The target is a CPXCG motif-containing cysteine-rich protein from Bdellovibrio.

Target sequence: MDYKVICPHCREKFAMTLYHEDGDDQEFIYDCEVCCHPIAIQAHWDQEHRRFSLNVGRGDGYDEMPI

Starting nanobody binder, numbered sequentially: QVQLVESGGGLVQPGGSLRLSCAASGSIISLNANGWYRQAPGKQRELVAHINVRGNPYYADSVKGRFTISRDNAKNTVYLQMNSLKPEDTAVYYCNEARYDPGRGIYYLTRGKASWGQGTQVTVSS

Folding the sequences together gives this model.
Amino acid sequence: MDYKVICPHCREKFAMTLYHEDGDDQEFIYDCEVCCHPIAIQAHWDQEHRRFSLNVGRGDGYDEMPI
Amino acid sequence: QVQLVESGGGLVQPGGSLRLSCAASGSIISLNANGWYRQAPGKQRELVAHINVRGNPYYADSVKGRFTISRDNAKNTVYLQMNSLKPEDTAVYYCNEARYDPGRGIYYLTRGKASWGQGTQVTVSS
């Protein structure tokens, strides 16, 4: 399932595919393709809506991404 | 099995310096990304410094200009040089090795897909 992510450094938008098979709670770094700075992503499976809820940040704070 | 052993923490006065070491075994650090994270009591774990597979460093704004991440591939060790320490730097510091997925361009931090050290305490106090 694809999720919209906004880079917290340069504000560029990109899509990220997440798989529930990788677990209910996932955390990873993605290097922004535009500014090359690391994006910290926390994904938590929302069972009520059957999709991930994403928190995106620089690693020292996170912003919740729109569903 | 990847194991990470942190060392170099301790008690230091404000303005002092410490060098943290993270010795890796069971992996080759130059093939992965490495990071230093810290957690103070009652706070979320935060990224301090990250070095990607290309060797490019990134620093949190709160430590930029004071801390330096580096790797010594011959010793399979990651370092964090911490200068001009402040009381707000007090925390348990953790190193990690993030497994890189080149097909997706991501570095896994999730337990079971990344390796984490057990932490070393840094206390900055007069």

All structures and binding changes here are computed predictions, unconfirmed by measurement.

## Mutant 1

Problem: Is the binder with P57I and T110N worse at binding than the reference (the best design so far, initially the starting nanobody)?

Solution: No, it is predicted to be better, and both substitutions are kept. In CDR3, T110 hydrogen-bonds to the backbone of target E27. The longer N110 also reaches the backbone of target D25 and lies against Q26 and E27. Binder N52 gains a hydrogen bond to target D31, while binder K113 loses its salt bridge to target D22. CDR2 position 57 makes no steady contact either way, but neither substitution is tested alone.

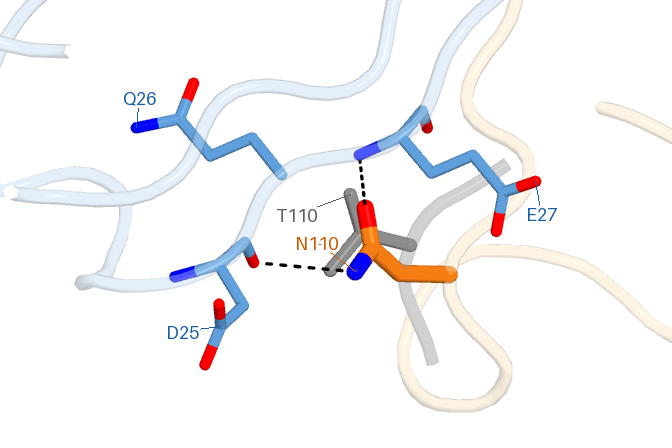
T110N beside target D25, Q26 and E27, with the old side chain gray, the new orange and the target blue. Only one of the repeated predictions is pictured each time, with dashes for its possible hydrogen bonds; the text goes by what most predictions agree on, which may be fewer bonds.

## Mutant 2

Problem: If built, would the Y58H, L109H mutant beat the reference?

Solution: Probably not; it is predicted to fall far short. Y58 in CDR2 rests on target H9 and P38, and L109 in CDR3 on target E27, F28 and I29. The more polar histidines may weaken both patches, though the mutant cannot be placed reliably.

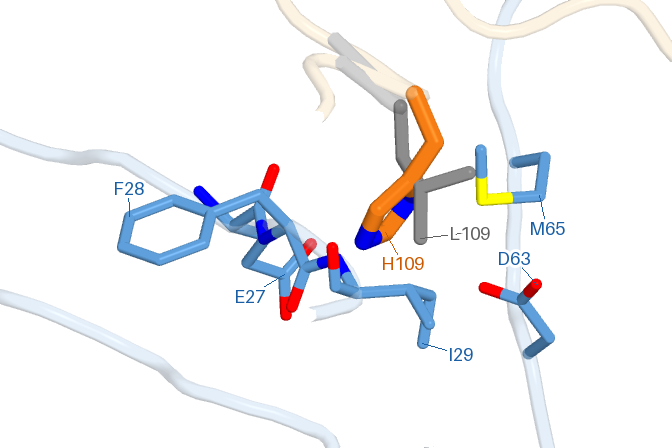
L109H with target E27, F28 and I29.

## Mutant 3

Problem: If Y58R and I106V were the only differences from the reference, would binding stay the same?

Solution: No, predicted binding drops sharply, with no dependable pose. Arginine replaces the ring against target H9 and P38 with a flexible, charged chain, and valine shortens a CDR3 contact with target F28 and Y30. Either could cost packing.

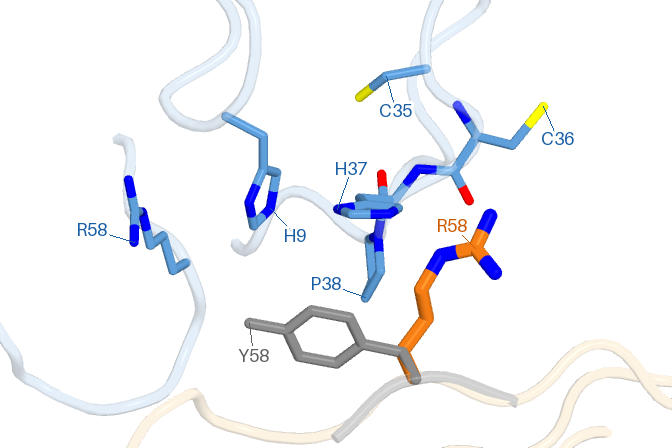
Y58R, overlaid on the earlier pose, near target H9, H37 and P38.

## Mutant 4

Problem: Where does the R104Q, Y107F mutant land relative to the reference?

Solution: Far below it, by prediction, and its placement is uncertain. In CDR3, glutamine lacks the charge for R104's salt bridge to target D22, while phenylalanine keeps the ring that meets target I29 but drops the hydroxyl. The lost charge is a plausible cause.

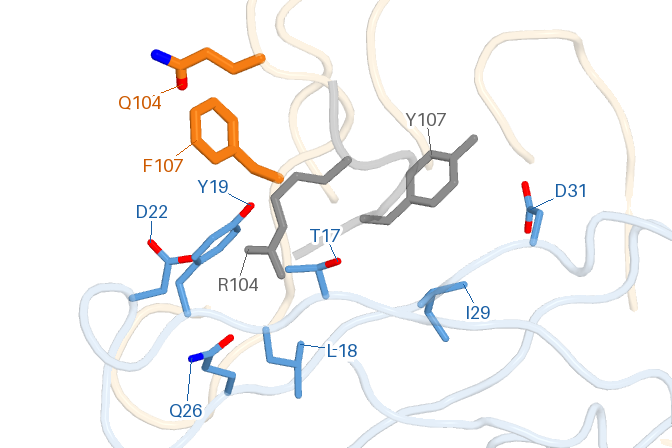
R104Q and Y107F, overlaid on the earlier pose, near target Y19, D22 and I29.

## Mutant 5

Problem: Following N110K, how does the binder compare with the reference?

Solution: It is predicted to bind worse. No clear pose emerges, but lysine probably cannot reproduce the short amide's hydrogen bonds to the backbone of target D25 and E27, however well its charge suits those acids.

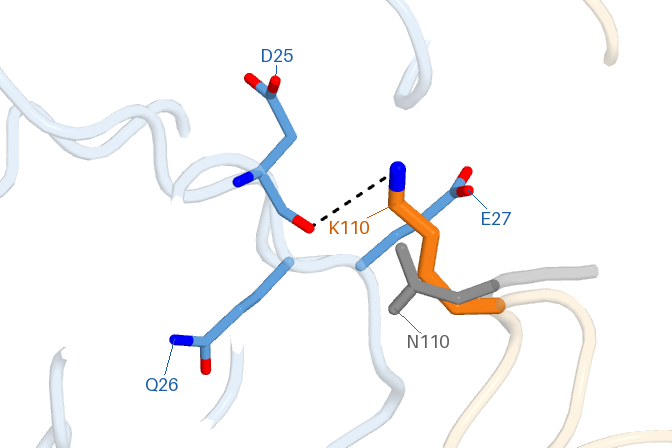
N110K beside target D25, Q26 and E27.

## Mutant 6

Problem: Is the Y107F, K113Y mutant worse at binding than the reference?

Solution: Yes, far worse in the prediction, with no trustworthy pose. K113 in CDR3 only grazes target D22, and phenylalanine could still pack against target I29, so the old contacts do not explain so large a loss.

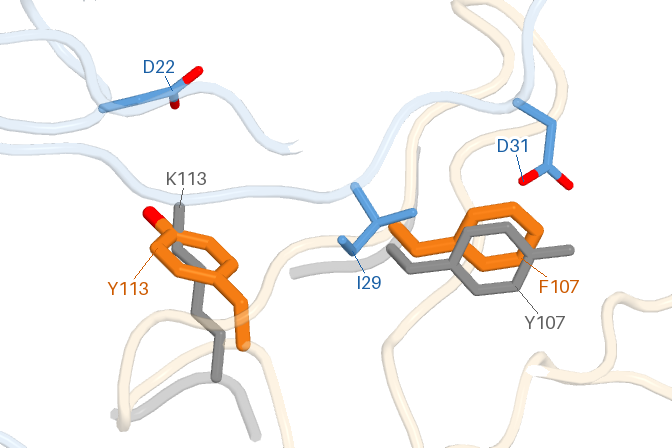
Y107F and K113Y with target D22, I29 and D31.

## Mutant 7

Problem: Would a binder built with Y107I and L109I outdo the reference?

Solution: Probably not; its computed binding is much weaker and its pose unresolved. Binder Y107 and L109 pair backbone to backbone with target I29 and E27, respectively. Isoleucine generally suits strands, so the trouble may be side-chain shape: a lost ring or a relocated branch.

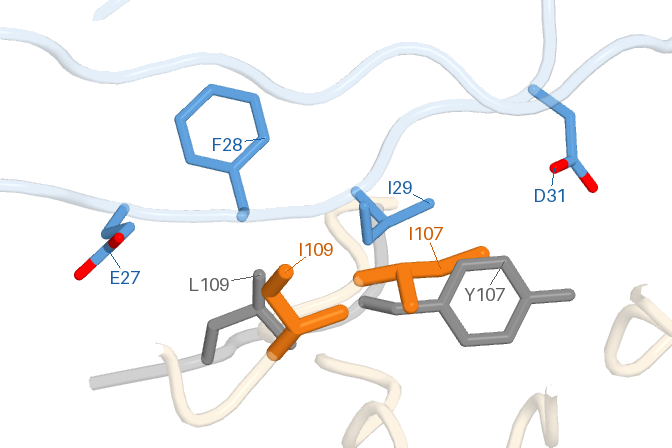
Y107I and L109I along target E27, F28 and I29.

## Mutant 8

Problem: With only G105L and L109K, would binding remain that of the reference?

Solution: No, it is expected to decrease greatly, and no firm pose is found. Lysine brings charge to where L109 covers hydrophobic target F28 and I29. G105 hardly meets the target, but leucine there could restrict the CDR3 backbone.

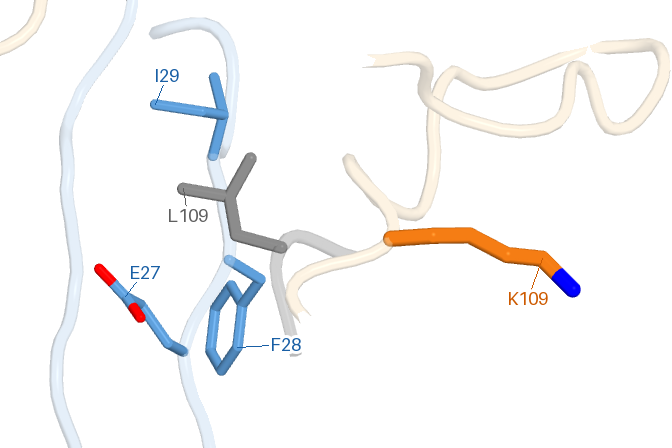
L109K, overlaid on the earlier pose, with target E27, F28 and I29.

## Mutant 9

Problem: Where do L109S and N110T place the binder relative to the reference?

Solution: Far below it in predicted binding, without a reliable pose. Serine is probably too small and polar to cover target F28 and I29 as leucine does, and threonine undoes part of mutant 1. Their effects cannot be separated.

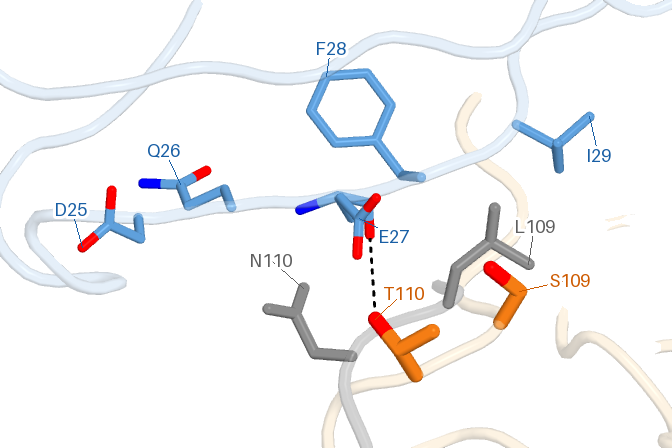
L109S and N110T along target D25 to I29.

## Mutant 10

Problem: After Y107N and L109F, how does the binder compare with the reference?

Solution: It is predicted to bind far worse, and its contacts are uncertain. Both original side chains lean on target I29. Asparagine offers less nonpolar surface, and phenylalanine may be too bulky for leucine's place.

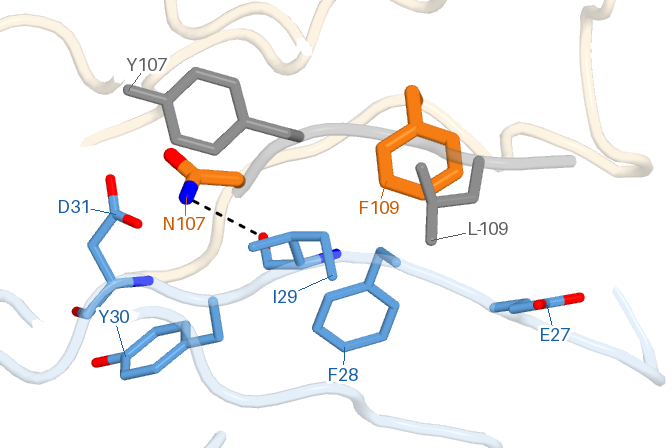
Y107N and L109F along target E27 to D31.

## Mutant 11

Problem: Does K113P make the binder worse than the reference?

Solution: Yes, predicted binding is worse, with no settled pose. The faint contact with target D22 hardly explains this. Proline may distort CDR3, or the lysine's charge may help at a distance.

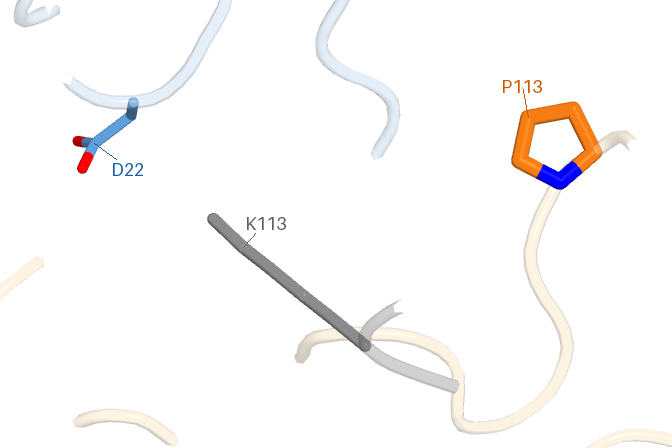
K113P, overlaid on the earlier pose, near target D22.

## Mutant 12

Problem: Assuming the R104V mutant were built, would it beat the reference?

Solution: Probably not; the prediction leaves it far behind, with no convincing pose. R104 hydrogen-bonds to the backbone of target T17, lies against Y19 and forms a salt bridge with D22. Valine has neither the reach nor the charge, so this lone substitution suggests that arginine is an anchor.

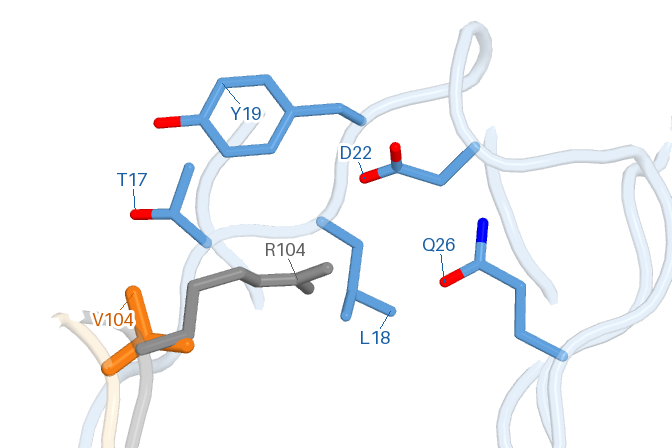
R104V with target T17, Y19 and D22.

## Mutant 13

Problem: If only N52H and K113G set the binder apart from the reference, would binding be unchanged?

Solution: No, computed binding falls steeply and the pose is doubtful. In CDR2, histidine may not fit where N52 hydrogen-bonds to target D31. Glycine at 113 removes a positive charge and may loosen CDR3.

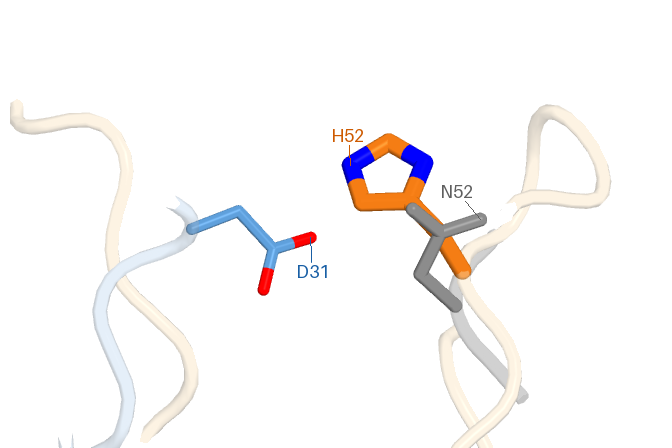
N52H beside target D31.

## Mutant 14

Problem: Where does the G105M, L109M mutant stand against the reference?

Solution: On par, as modelled, so neither substitution is kept. M109 preserves leucine's backbone bond to target E27 and its packing against E27, F28 and I29, as suits a flexible hydrophobic chain. M105 merely brushes target Y30. Binder H50 gains contact with target I29, while binder R45 and R104 lose their links to target E27 and T17, respectively.

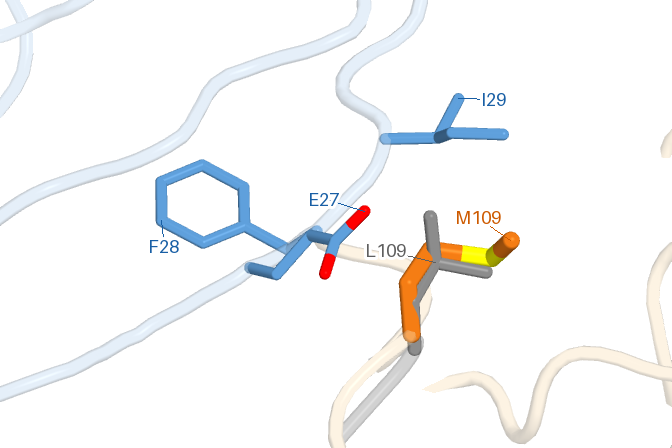
L109M with target E27, F28 and I29.

## Mutant 15

Problem: Following Y108P, how does binding compare with that of the reference?

Solution: It is predicted to be better, and this mutant becomes the reference. Both residues only skim target E27 and F28, so proline may act by holding CDR3 in a suitable shape. Binder L47 now meets target P38. Binder R104 trades its hydrogen bond to target T17 for one to Q26 and packs against D22.

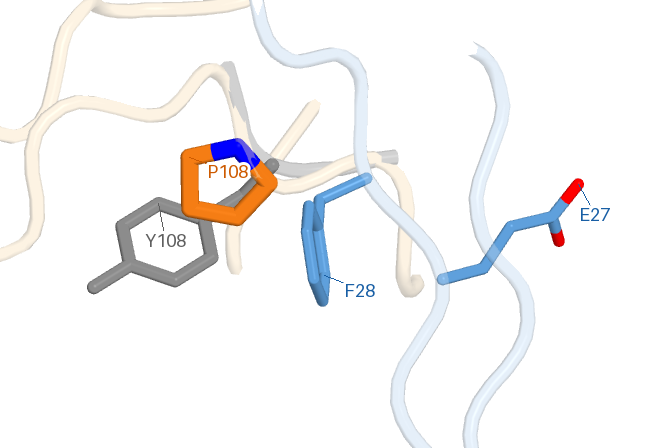
Y108P near target E27 and F28.

## Mutant 16

Problem: Is the V53I, R54Y mutant a worse binder than the reference?

Solution: No, its computed binding is better, and both substitutions carry forward. R54 only grazes target D31 and neither new CDR2 residue holds a steady contact, so direct contacts do not explain the gain. The pose shifts: binder R104 lies against target Y19 and gains a salt bridge to E21, giving up its D22 packing and Q26 bond. Binder E46 leaves target D60.

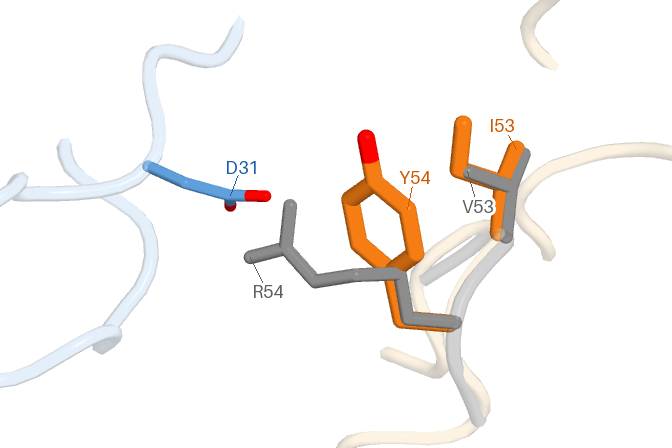
V53I and R54Y with target D31.

## Mutant 17

Problem: If built, would the Y58L, G105K mutant beat the reference?

Solution: Most likely, yes; it is predicted to bind better, and both substitutions are kept. The pose shifts, and where Y58 meets target H9, H37 and P38, L58 meets P38, I39 and A40, a nonpolar patch that plausibly suits leucine. K105 stays at the fringe of target Y30, though its charge may complement this acidic target. Binder D61, I106 and N110 lose contacts with target R58, Y30 and D25, respectively.

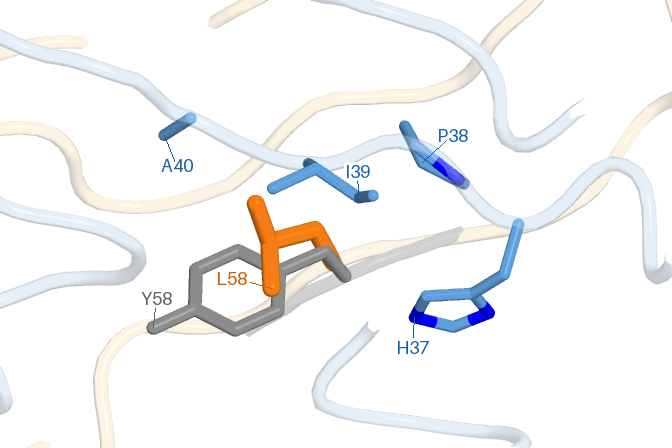
Y58L, with the old binder overlaid on the new pose, beside target H37, P38, I39 and A40.

## The resulting design

Mutant 17 is the best overall and is predicted to bind far better than the start. It carries V53I, R54Y, P57I, Y58L, G105K, Y108P and T110N.

Final sequence: QVQLVESGGGLVQPGGSLRLSCAASGSIISLNANGWYRQAPGKQRELVAHINIYGNILYADSVKGRFTISRDNAKNTVYLQMNSLKPEDTAVYYCNEARYDPGRKIYPLNRGKASWGQGTQVTVSS

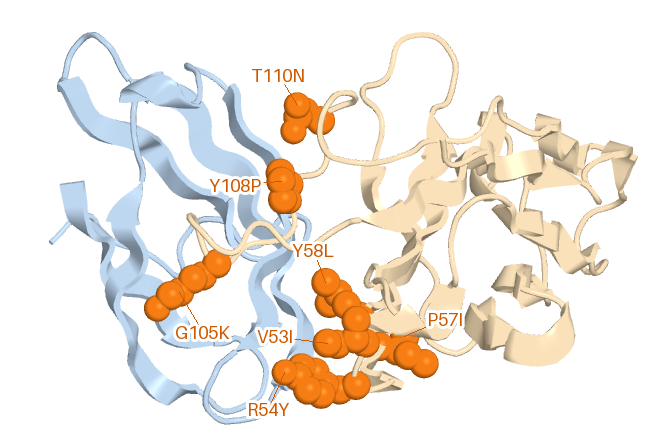
The final complex, with the target pale blue, the binder pale orange and the changed side chains as orange spheres.

## What this target wants

The predictions favor a CDR3 that pairs with the target strand from E27 to I29 and covers it with hydrophobic side chains: binder I106, Y107 and L109, with methionine apparently tolerated at 109. They also favor a long, positive side chain at binder 104, where arginine reaches target Y19, E21 and D22. Proline at 108 helps, probably through loop shape.

CDR2 supplies a second patch. In the final model, binder L58 covers target P38 to A40, and binder H50 meets target I29 and P38. Binder N52 hydrogen-bonds to target D31 and, like binder N56, to the backbone of target C36. Binder Y54 and I57, without steady contacts when introduced, now engage too: the first against target D31 and C36, the second through a backbone hydrogen bond to target H37.

The predictions disfavor R104V, N110K and K113P individually. Polar or charged residues at 109 and replacements of Y107 also look risky, although each is tested only alongside another substitution.